The target is a bacterial TolB family protein.

Target sequence: THGGTNLHWAANNKIIFLSYEDGWPHLYAVDASGGKPVLLTPGNYMAEHIQLSTDKNWLCFSANTGNDKLDIERRHIVRVAVDKPGIDIITPGNGIEFTPVITGDGTAIAYFSATTARPPVLAVTQLNSGSRKID

Starting nanobody, numbered sequentially along the chain rather than by an antibody scheme: DVQLVESGGGLVQAGGSLGLSCAASGTLYSFNAMGWYRQAPGKQREMVATSATGLPDRYADSAKGRFTISRDNAKNTVYLQMNSLKPEDTAVYYCNYLQMPSGVKFETYWGQGTQVTVSS

Computed backbone of the complex, before any changes:
């Protein structure tokens, strides 16, 4: 199921959880000592394959973030800070990217990359350099 | 409503051990987080250890290796076993209980605090 199993301990004493409260599977953060949850991922897209970064300050996930209704089926790799709502699209463009894994040192994301003309291959994007590499 | 009853504080010599407990009662939900926080004179309250449904237990760096949090879900009670105590562990220790009755709504409760004093 998409609920129930996406709990994370994040930085600054926060609990991250997935909720369908606004009609989409979206990420929220709540302080473990109390307070109102904050919606981290507003917008008309689903968050899937969620992974917390090693330093626990951000999450990466797959999302169908295309502006075109015909592009709603494509997936892209995105991230969100646990302390600031709003996603950063890591793999923009017309490709399809899914199943992200943050590398152990937290500097890169590995994922599968495909197009309508090419089967999936393993790809790597360096977070600090902004460059994208296909492995 | 939820009531929290803390116990187990006191005076102990450096190197010694002390066990704290916190029992929750009232209208309780199965998804919850219970934890121990402490506040020393002149300092901000800080997390010591937290146990939440569906997540691994979590510890502050100052507590790792010396303190152990555990739960008895049948009694709705969380424990903190503190070993190898140091004078810098002296503080009022508070129990915190966080639960989610529905949707994205959370309720938070604090205990009254129990004093732990570690003499050198």
């Amino acid at each position: 199921t998409h609920g129930g199993t996406n709990l994370h301990w994040a930085a600054n004493n926060k609990i991250i959880f997935l909720s369908y409260e606004d009609g989409w599977p979206h990420l929220y953060a709540v302080d473990a000592s109390g307070g109102k949850p904050v919606l981290l991922t507003p917008g008309n897209y689903m968050a899937e394959h969620i992974q917390l970064s090693t330093d626990k300050n951000w999450l990466c996930f797959s999302a169908n973030t295309g502006n075109d209704k015909l592009d709603i089926e494509r997936r892209h790799i995105v991230r969100v800070a646990v302390d600031k709502p709003g996603i950063d699209i890591i793999t923009p463009g017309n490709g399809i990217e899914f199943t992200p894994v943050i590398t152990g040192d937290g500097t890169a994301i590995a994922y599968f990359s495909a197009t309508t003309a090419r089967p999936p291959v393993l790809a790597v994007t360096q977070l600090n350099s902004g460059s994208r590499k296909i492995d | 409503d939820v009531q929290l009853v803390e116990s187990g504080g006191g005076l102990v010599q450096a190197g010694g051990s002390l066990g704290l407990s916190c029992a929750a009662s009232g209208t309780l939900y199965s998804f919850n987080a219970m934890g121990w926080y402490r506040q020393a004179p002149g300092k901000q309250r800080e997390m010591v250890a937290t146990s939440a449904t569906g997540l691994p237990d979590r510890y502050a760096d100052s507590a790792k290796g010396r303190f152990t949090i555990s739960r008895d879900n049948a009694k709705n009670t969380v424990y903190l076993q503190m070993n190898s105590l140091k004078p810098e562990d002296t503080a009022v220790y508070y129990c915190n209980y966080l639960q989610m009755p529905s949707g994205v709504k959370f309720e938070t409760y604090w205990g009254q605090g129990t004093q732990v004093t570690v003499s050198s």

Every structure and binding outcome here is a model's in silico prediction, and none has been measured.

## Trial 1: positions 98 and 104

What happens when the binder's CDR3 takes L to M at position 98 and V to P at 104? In the starting design, our first parent, L98 rests on target A32 and V104 on target F17, E21, Y28 and P37.

The pair is predicted to be harmless but brings no gain, so the parent stays. M98 still reaches A32, while P104 keeps only E21. The lost contacts may contribute little, unless methionine makes up for them.

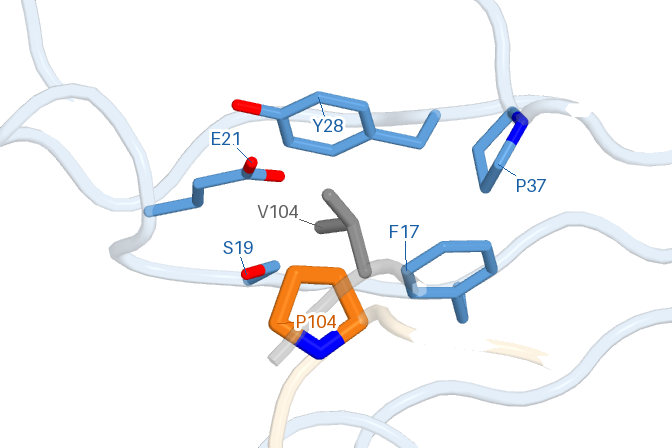
V to P at 104 near target F17, E21, Y28 and P37, with the old side chain gray, the new one orange and target residues blue. Throughout, dashed lines are the polar contacts of just the one model drawn; the description keeps to bonds found in a majority of the models.

## Trial 2: positions 58 and 108

How does the binder fare with R to K at position 58 and T to V at 108? R58, in CDR2, lies against target W9, and T108, in CDR3, against target G34.

Computed binding goes down, and the parent is kept. The model cannot place the variant reliably, so its contacts are unknown. Lysine preserves the charge, whereas valine removes a hydroxyl that may suit the exposed backbone of the target's loop.

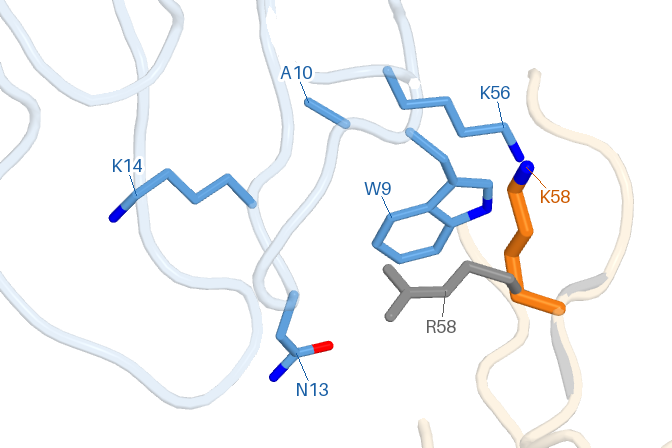
R to K at 58, overlaid on the parent's pose near target W9, A10 and N13.

## Trial 3: positions 54 and 58

What comes of G to R at position 54 and R to Y at 58, both in CDR2? G54 only grazes target L7, while R58 leans on target W9.

The variant is a poorer predicted binder and is dropped. With no dependable pose, the cause is open: the loop may need glycine's flexibility, or a rigid ring may fit beside W9 less well than a long, charged chain.

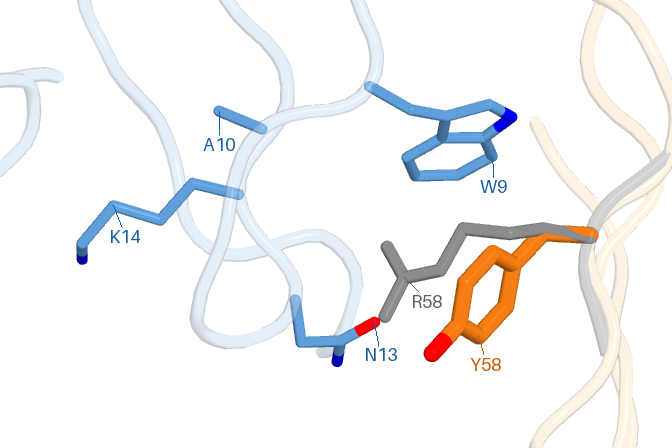
R to Y at 58, superimposed on the parent's pose beside target W9 and N13.

## Trial 4: positions 31, 103 and 104

What follows from F to V at position 31, G to F at 103 and V to R at 104? F31, in CDR1, meets target L7. In CDR3, G103 brushes target E21, and V104 touches target F17, E21, Y28 and P37.

This design underperforms in silico and is set aside. Its placement is uncertain. Shrinking residue 31 could weaken hydrophobic contact with L7, and the larger CDR3 residues could crowd the loop.

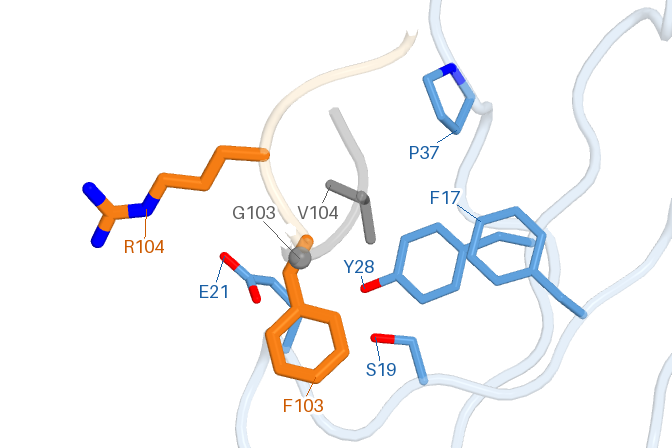
V to R at 104 and G to F at 103, overlaid on the parent's pose near target F17, E21 and Y28.

## Trial 5: positions 53 and 58

How does T to P at position 53 combine with R to K at 58? T53 makes marginal contact with target L7, and R58 sits against target W9.

The combination is predicted to be harmful, so the parent remains. No trustworthy pose emerges. Proline restricts the backbone and might reshape CDR2, though its effect cannot be separated from the lysine's.

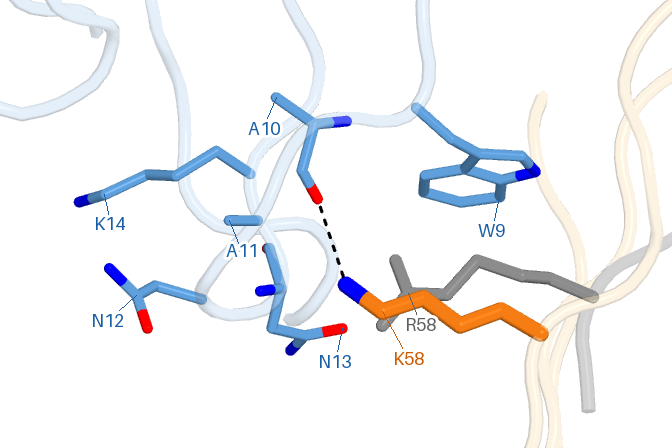
R to K at 58, with target W9, A10 and N13 nearby.

## Trial 6: positions 52, 56 and 106

What is the effect of A to L at position 52, P to V at 56 and F to N at 106? A52 touches target W9, and the backbone of P56 hydrogen-bonds to it. F106, in CDR3, lies across target F17, V30 and P37.

Computed binding falls, and the changes are discarded. The model settles on no clear arrangement. A small polar asparagine seems ill suited to the hydrophobic patch under F106, but either CDR2 change could also contribute.

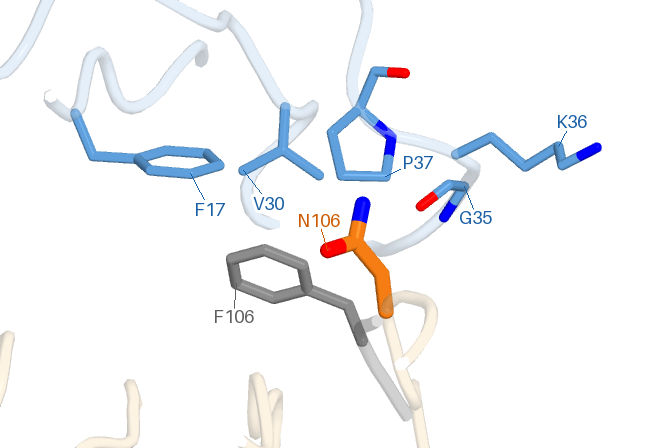
F to N at 106, placed on the parent's pose by target F17, V30 and P37.

## Trial 7: positions 55 and 104

Where do L to I at position 55 and V to W at 104 lead? L55, in CDR2, nestles among target L7, H8, W9 and I15, while V104 contacts target F17, E21, Y28 and P37.

The variant scores below the parent in silico and goes no further. Its contacts cannot be read reliably. Isoleucine branches closer to the backbone than leucine and may fit differently, and tryptophan may be too bulky at 104.

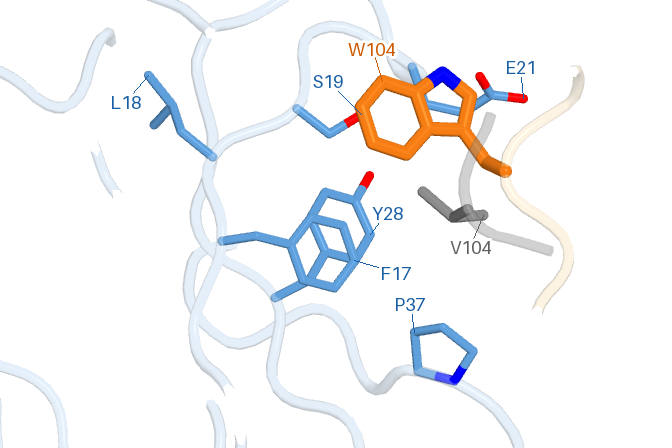
V to W at 104, overlaid on the parent's pose near target F17, E21, Y28 and P37.

## Trial 8: positions 31, 55 and 98

What do F to W at position 31, L to A at 55 and L to G at 98 do together? F31 touches target L7, L55 meets target L7, H8, W9 and I15, and L98 covers target A32.

They give a poorer predicted binder, and the parent stands. There is no firm pose to inspect. Trimming both leucines probably removes useful hydrophobic surface, and the larger ring at 31 may add a problem of its own.

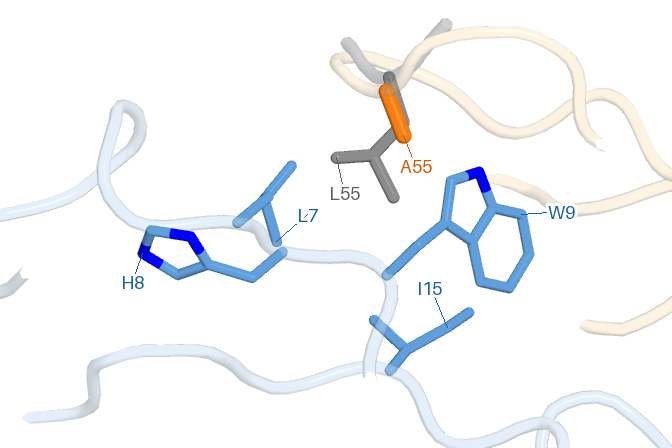
L to A at 55, superimposed on the parent's pose among target L7, H8, W9 and I15.

## Trial 9: positions 52 and 56

How does CDR2 respond to A to G at position 52 and P to T at 56? Both residues engage target W9, A52 through packing and P56 through a backbone hydrogen bond.

The pair is predicted to be harmful and is rejected. The variant's position on the target is unresolved. Gaining glycine and losing proline both loosen a backbone, so the loop may hold its shape around W9 less well.

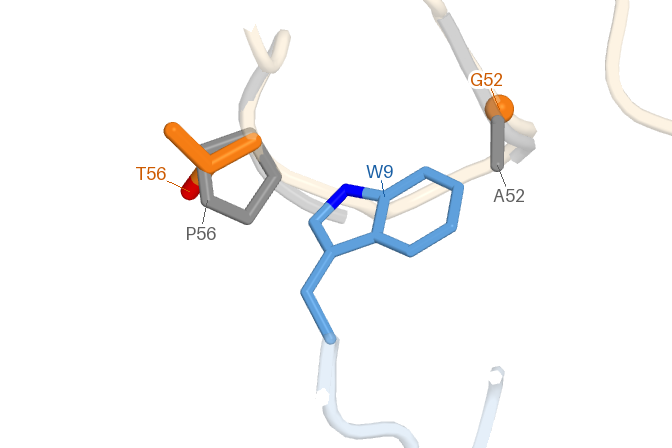
P to T at 56 and A to G at 52, overlaid on the parent's pose beside target W9.

## Trial 10: positions 54 and 58

What results from G to F at position 54 and R to H at 58? G54 has only a glancing contact with target L7, and R58 flanks target W9.

The design underperforms in silico, leaving the parent in place. No convincing pose is found. As in trial 3, a large residue replaces glycine while a ring replaces arginine, so the same two explanations remain entangled.

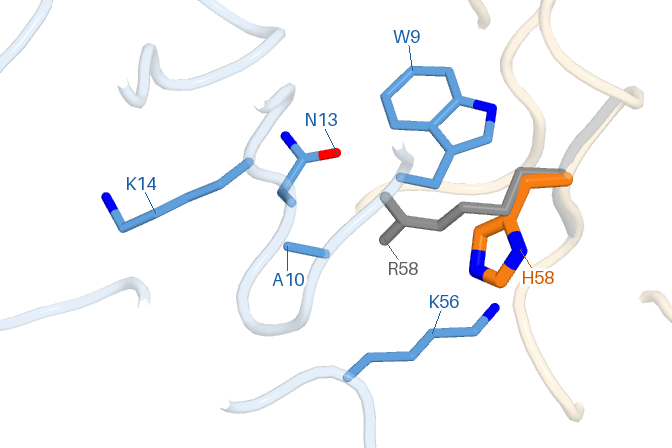
R to H at 58, placed on the parent's pose near target W9, A10 and N13.

## Trial 11: positions 50 and 96

What happens with T to R at position 50 and N to M at 96? T50, in CDR2, adjoins target W9, and N96, in CDR3, adjoins target S33.

Computed binding goes down, and neither change is kept. The model gives no reliable complex. Arginine may lack room beside W9, and methionine gives up an amide well suited to a serine-bearing loop.

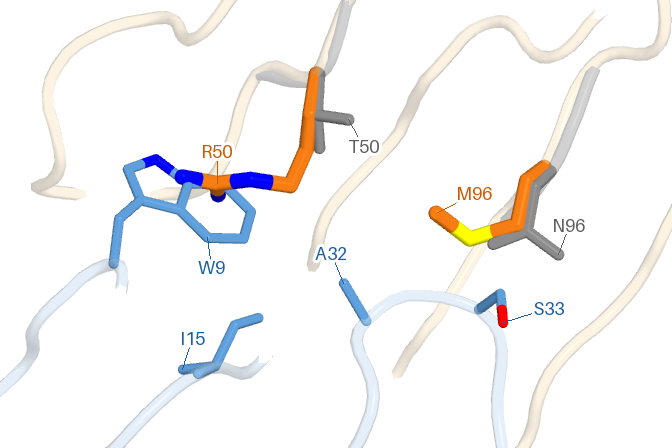
T to R at 50 and N to M at 96, overlaid on the parent's pose near target W9, I15, A32 and S33.

## Trial 12: positions 50, 52 and 108

How do T to S at position 50, A to M at 52 and T to S at 108 play out? T50 and A52 both touch target W9, and T108 touches target G34.

The variant scores about level with the parent in silico, and the parent is retained. S50 still meets W9, M52 extends to target L7 and I15 as well as W9, and S108 hydrogen-bonds to the backbone of target S33. The site evidently accommodates a flexible methionine and these small hydroxyl residues, but added contacts do not guarantee better predicted binding.

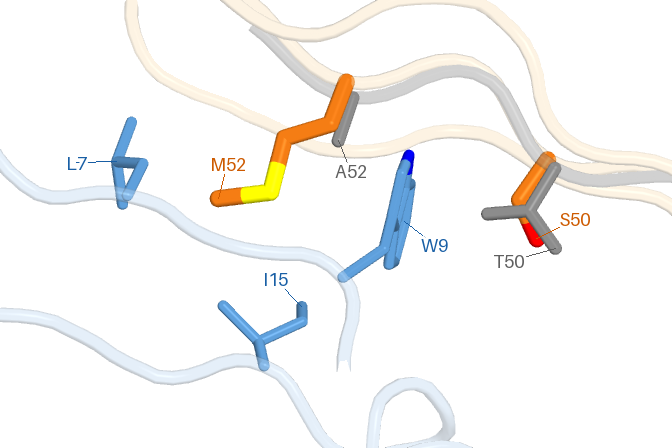
A to M at 52 and T to S at 50, with target L7, W9 and I15.

## Trial 13: positions 58 and 106

What comes of pairing R to K at position 58 with F to L at 106? R58 borders target W9, and F106 spans target F17, V30 and P37.

The result is a poorer predicted binder, so it is dropped. Its pose is too uncertain to interpret. Leucine is hydrophobic but may not cover the patch as a flat ring does. That would fit trial 6, although neither trial changes F106 alone.

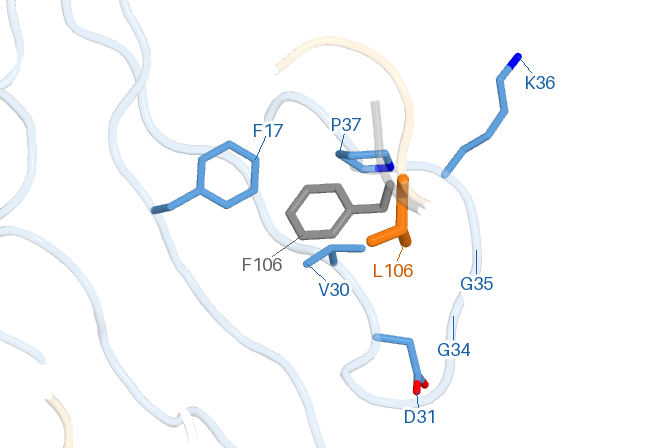
F to L at 106, superimposed on the parent's pose near target F17, V30 and P37.

## Trial 14: positions 53 and 55

How does the binder take T to P at position 53 and L to F at 55? T53 skims target L7, while L55 fits against target L7, H8, W9 and I15.

The changes are predicted to be harmful and are left behind. The model cannot position this variant with confidence. Isoleucine, alanine and phenylalanine at 55 have all appeared in poorer designs, suggesting that leucine's shape matters, but proline at 53 is also a repeat suspect.

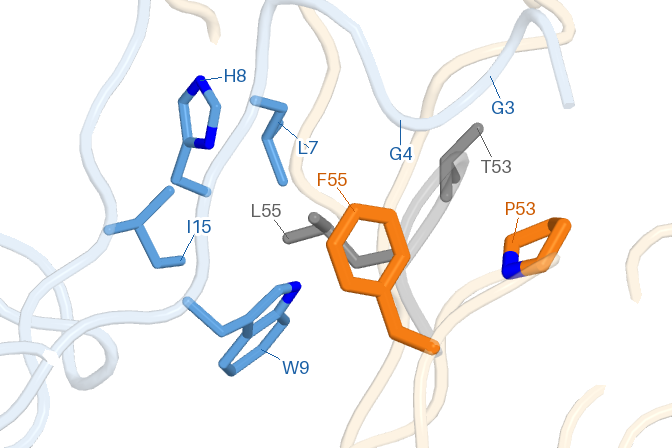
L to F at 55 and T to P at 53, near target L7, H8, W9 and I15.

## Trial 15: positions 103 and 108

What do G to F at position 103 and T to V at 108 do in CDR3? G103 lightly touches target E21, and T108 rests by target G34.

Computed binding drops, and the parent carries on. No well-defined pose results. Each change has already appeared in a poorer design, so lost flexibility at 103 and a lost hydroxyl at 108 both remain plausible causes.

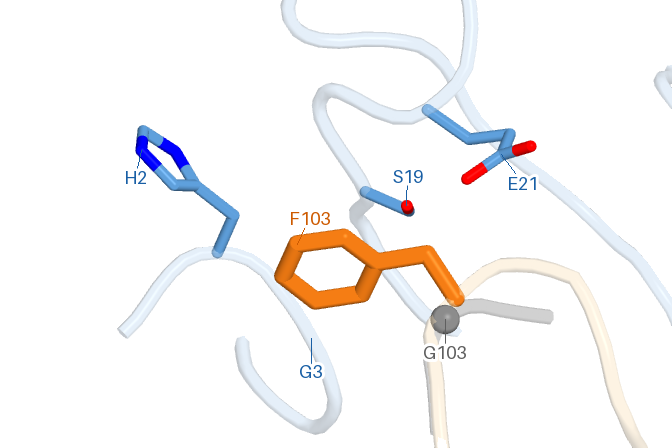
G to F at 103, with target H2, S19 and E21.

## Trial 16: positions 33, 58 and 100

What follows from A to V at position 33, R to K at 58 and M to R at 100? Binder A33, in CDR1, hardly reaches target I15. R58 lies against target W9, and M100, in CDR3, has no consistent target contact.

The variant is a far better predicted binder and becomes the parent. V33 now presses against I15, K58 keeps the contact with W9, and R100 lies along target F17. Valine plausibly fills a hydrophobic gap, and arginine's long, positively charged side chain suits an aromatic face, though no single change can take the credit. Lysine at 58 is clearly compatible with good predicted binding, which shifts suspicion to its partners in trials 2, 5 and 13.

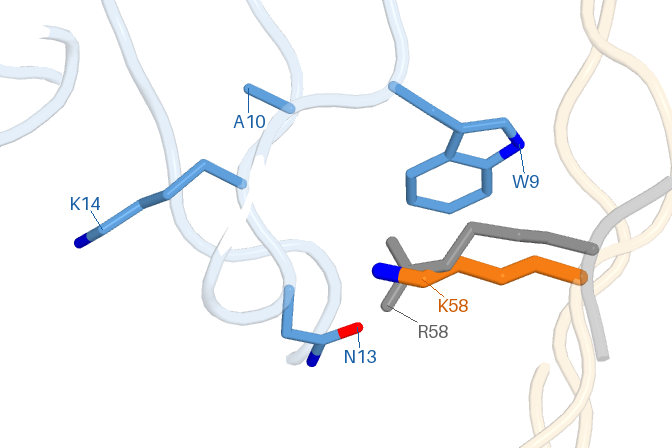
R to K at 58, beside target W9, A10 and N13.

## Trial 17: positions 33, 101 and 104

How does this parent respond to V to P at position 33, P to L at 101 and V to I at 104? Binder V33 contacts target I15, P101 has no lasting target contact, and V104 meets target F17, E21 and Y28.

Computed binding goes down sharply, so the trial 16 design stays. The variant has no credible pose. Proline at 33 could distort the backbone and undo the contact with I15, but the CDR3 changes cannot be cleared.

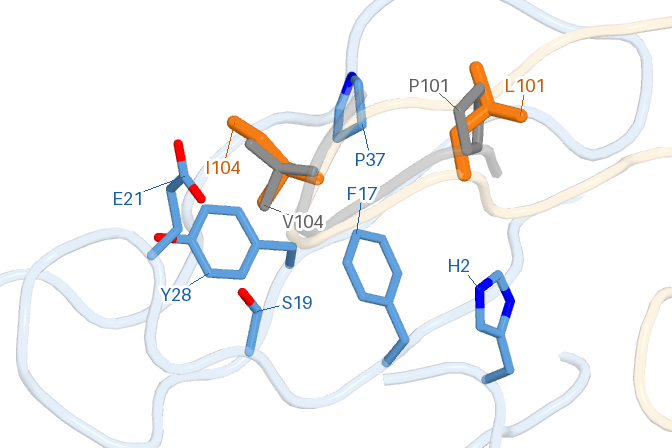
V to I at 104 and P to L at 101, near target F17, E21 and Y28.

## Trial 18: positions 28 and 101

What is the effect of L to I at position 28 and P to I at 101? Neither binder L28, in CDR1, nor P101, in CDR3, stays in contact with the target.

The variant outperforms the parent in silico, and both changes are kept. Neither isoleucine makes a steady target contact either, so the contacts do not explain the gain. An indirect effect on loop shape is possible.

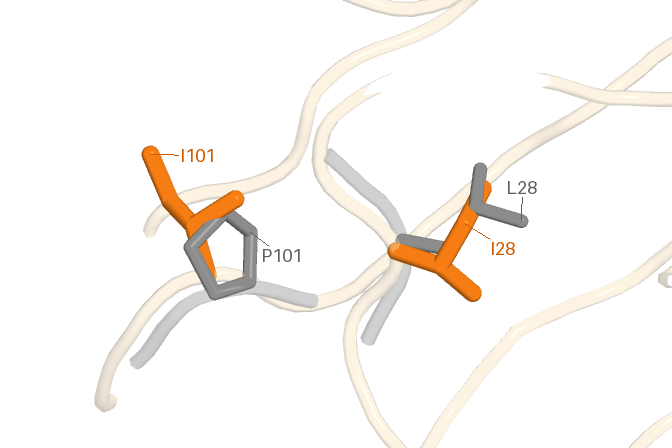
L to I at 28 and P to I at 101, with no target residue close enough to be drawn.

## What this target wants

The best design overall comes from trial 18: DVQLVESGGGLVQAGGSLGLSCAASGTIYSFNVMGWYRQAPGKQREMVATSATGLPDKYADSAKGRFTISRDNAKNTVYLQMNSLKPEDTAVYYCNYLQRISGVKFETYWGQGTQVTVSS

It differs from the start by I28, V33, K58, R100 and I101. It is a far better predicted binder, with an interface modelled at moderate confidence.

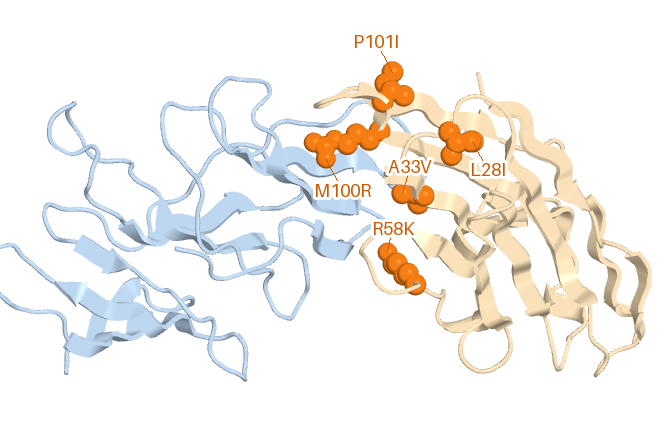
The whole final complex, with the target pale blue, the binder pale orange and side chains that differ from the start as orange spheres.

Around target L7, W9 and I15, the predictions favor close hydrophobic packing from binder F31, V33 and L55. Target W9 is also flanked by a small hydroxyl residue at binder position 50, the backbone hydrogen bond from P56, and a long basic side chain at 58.

Around target F17, they favor an aromatic ring at binder position 106, which also covers target V30 and P37, and a compact residue at 104. They also favor arginine at 100, which in the final model lies against F17 and hydrogen-bonds to the backbone of target L18.

The target loop from A32 to G34 meets a more polar surface. Binder N96 hydrogen-bonds to the backbone of target S33, L98 covers A32, and a hydroxyl-bearing residue at 108 sits beside the loop. The binder's framework residues Y37 and W110 also touch S33, and Y37 hydrogen-bonds to target N13.

The predictions argue against proline at binder positions 33 or 53, bulk at 50, 54, 103 or 104, rings at 58, valine at 108, and replacing F31, L55, P56 or F106. Every trial combines changes, so each of these preferences is an inference rather than an isolated effect.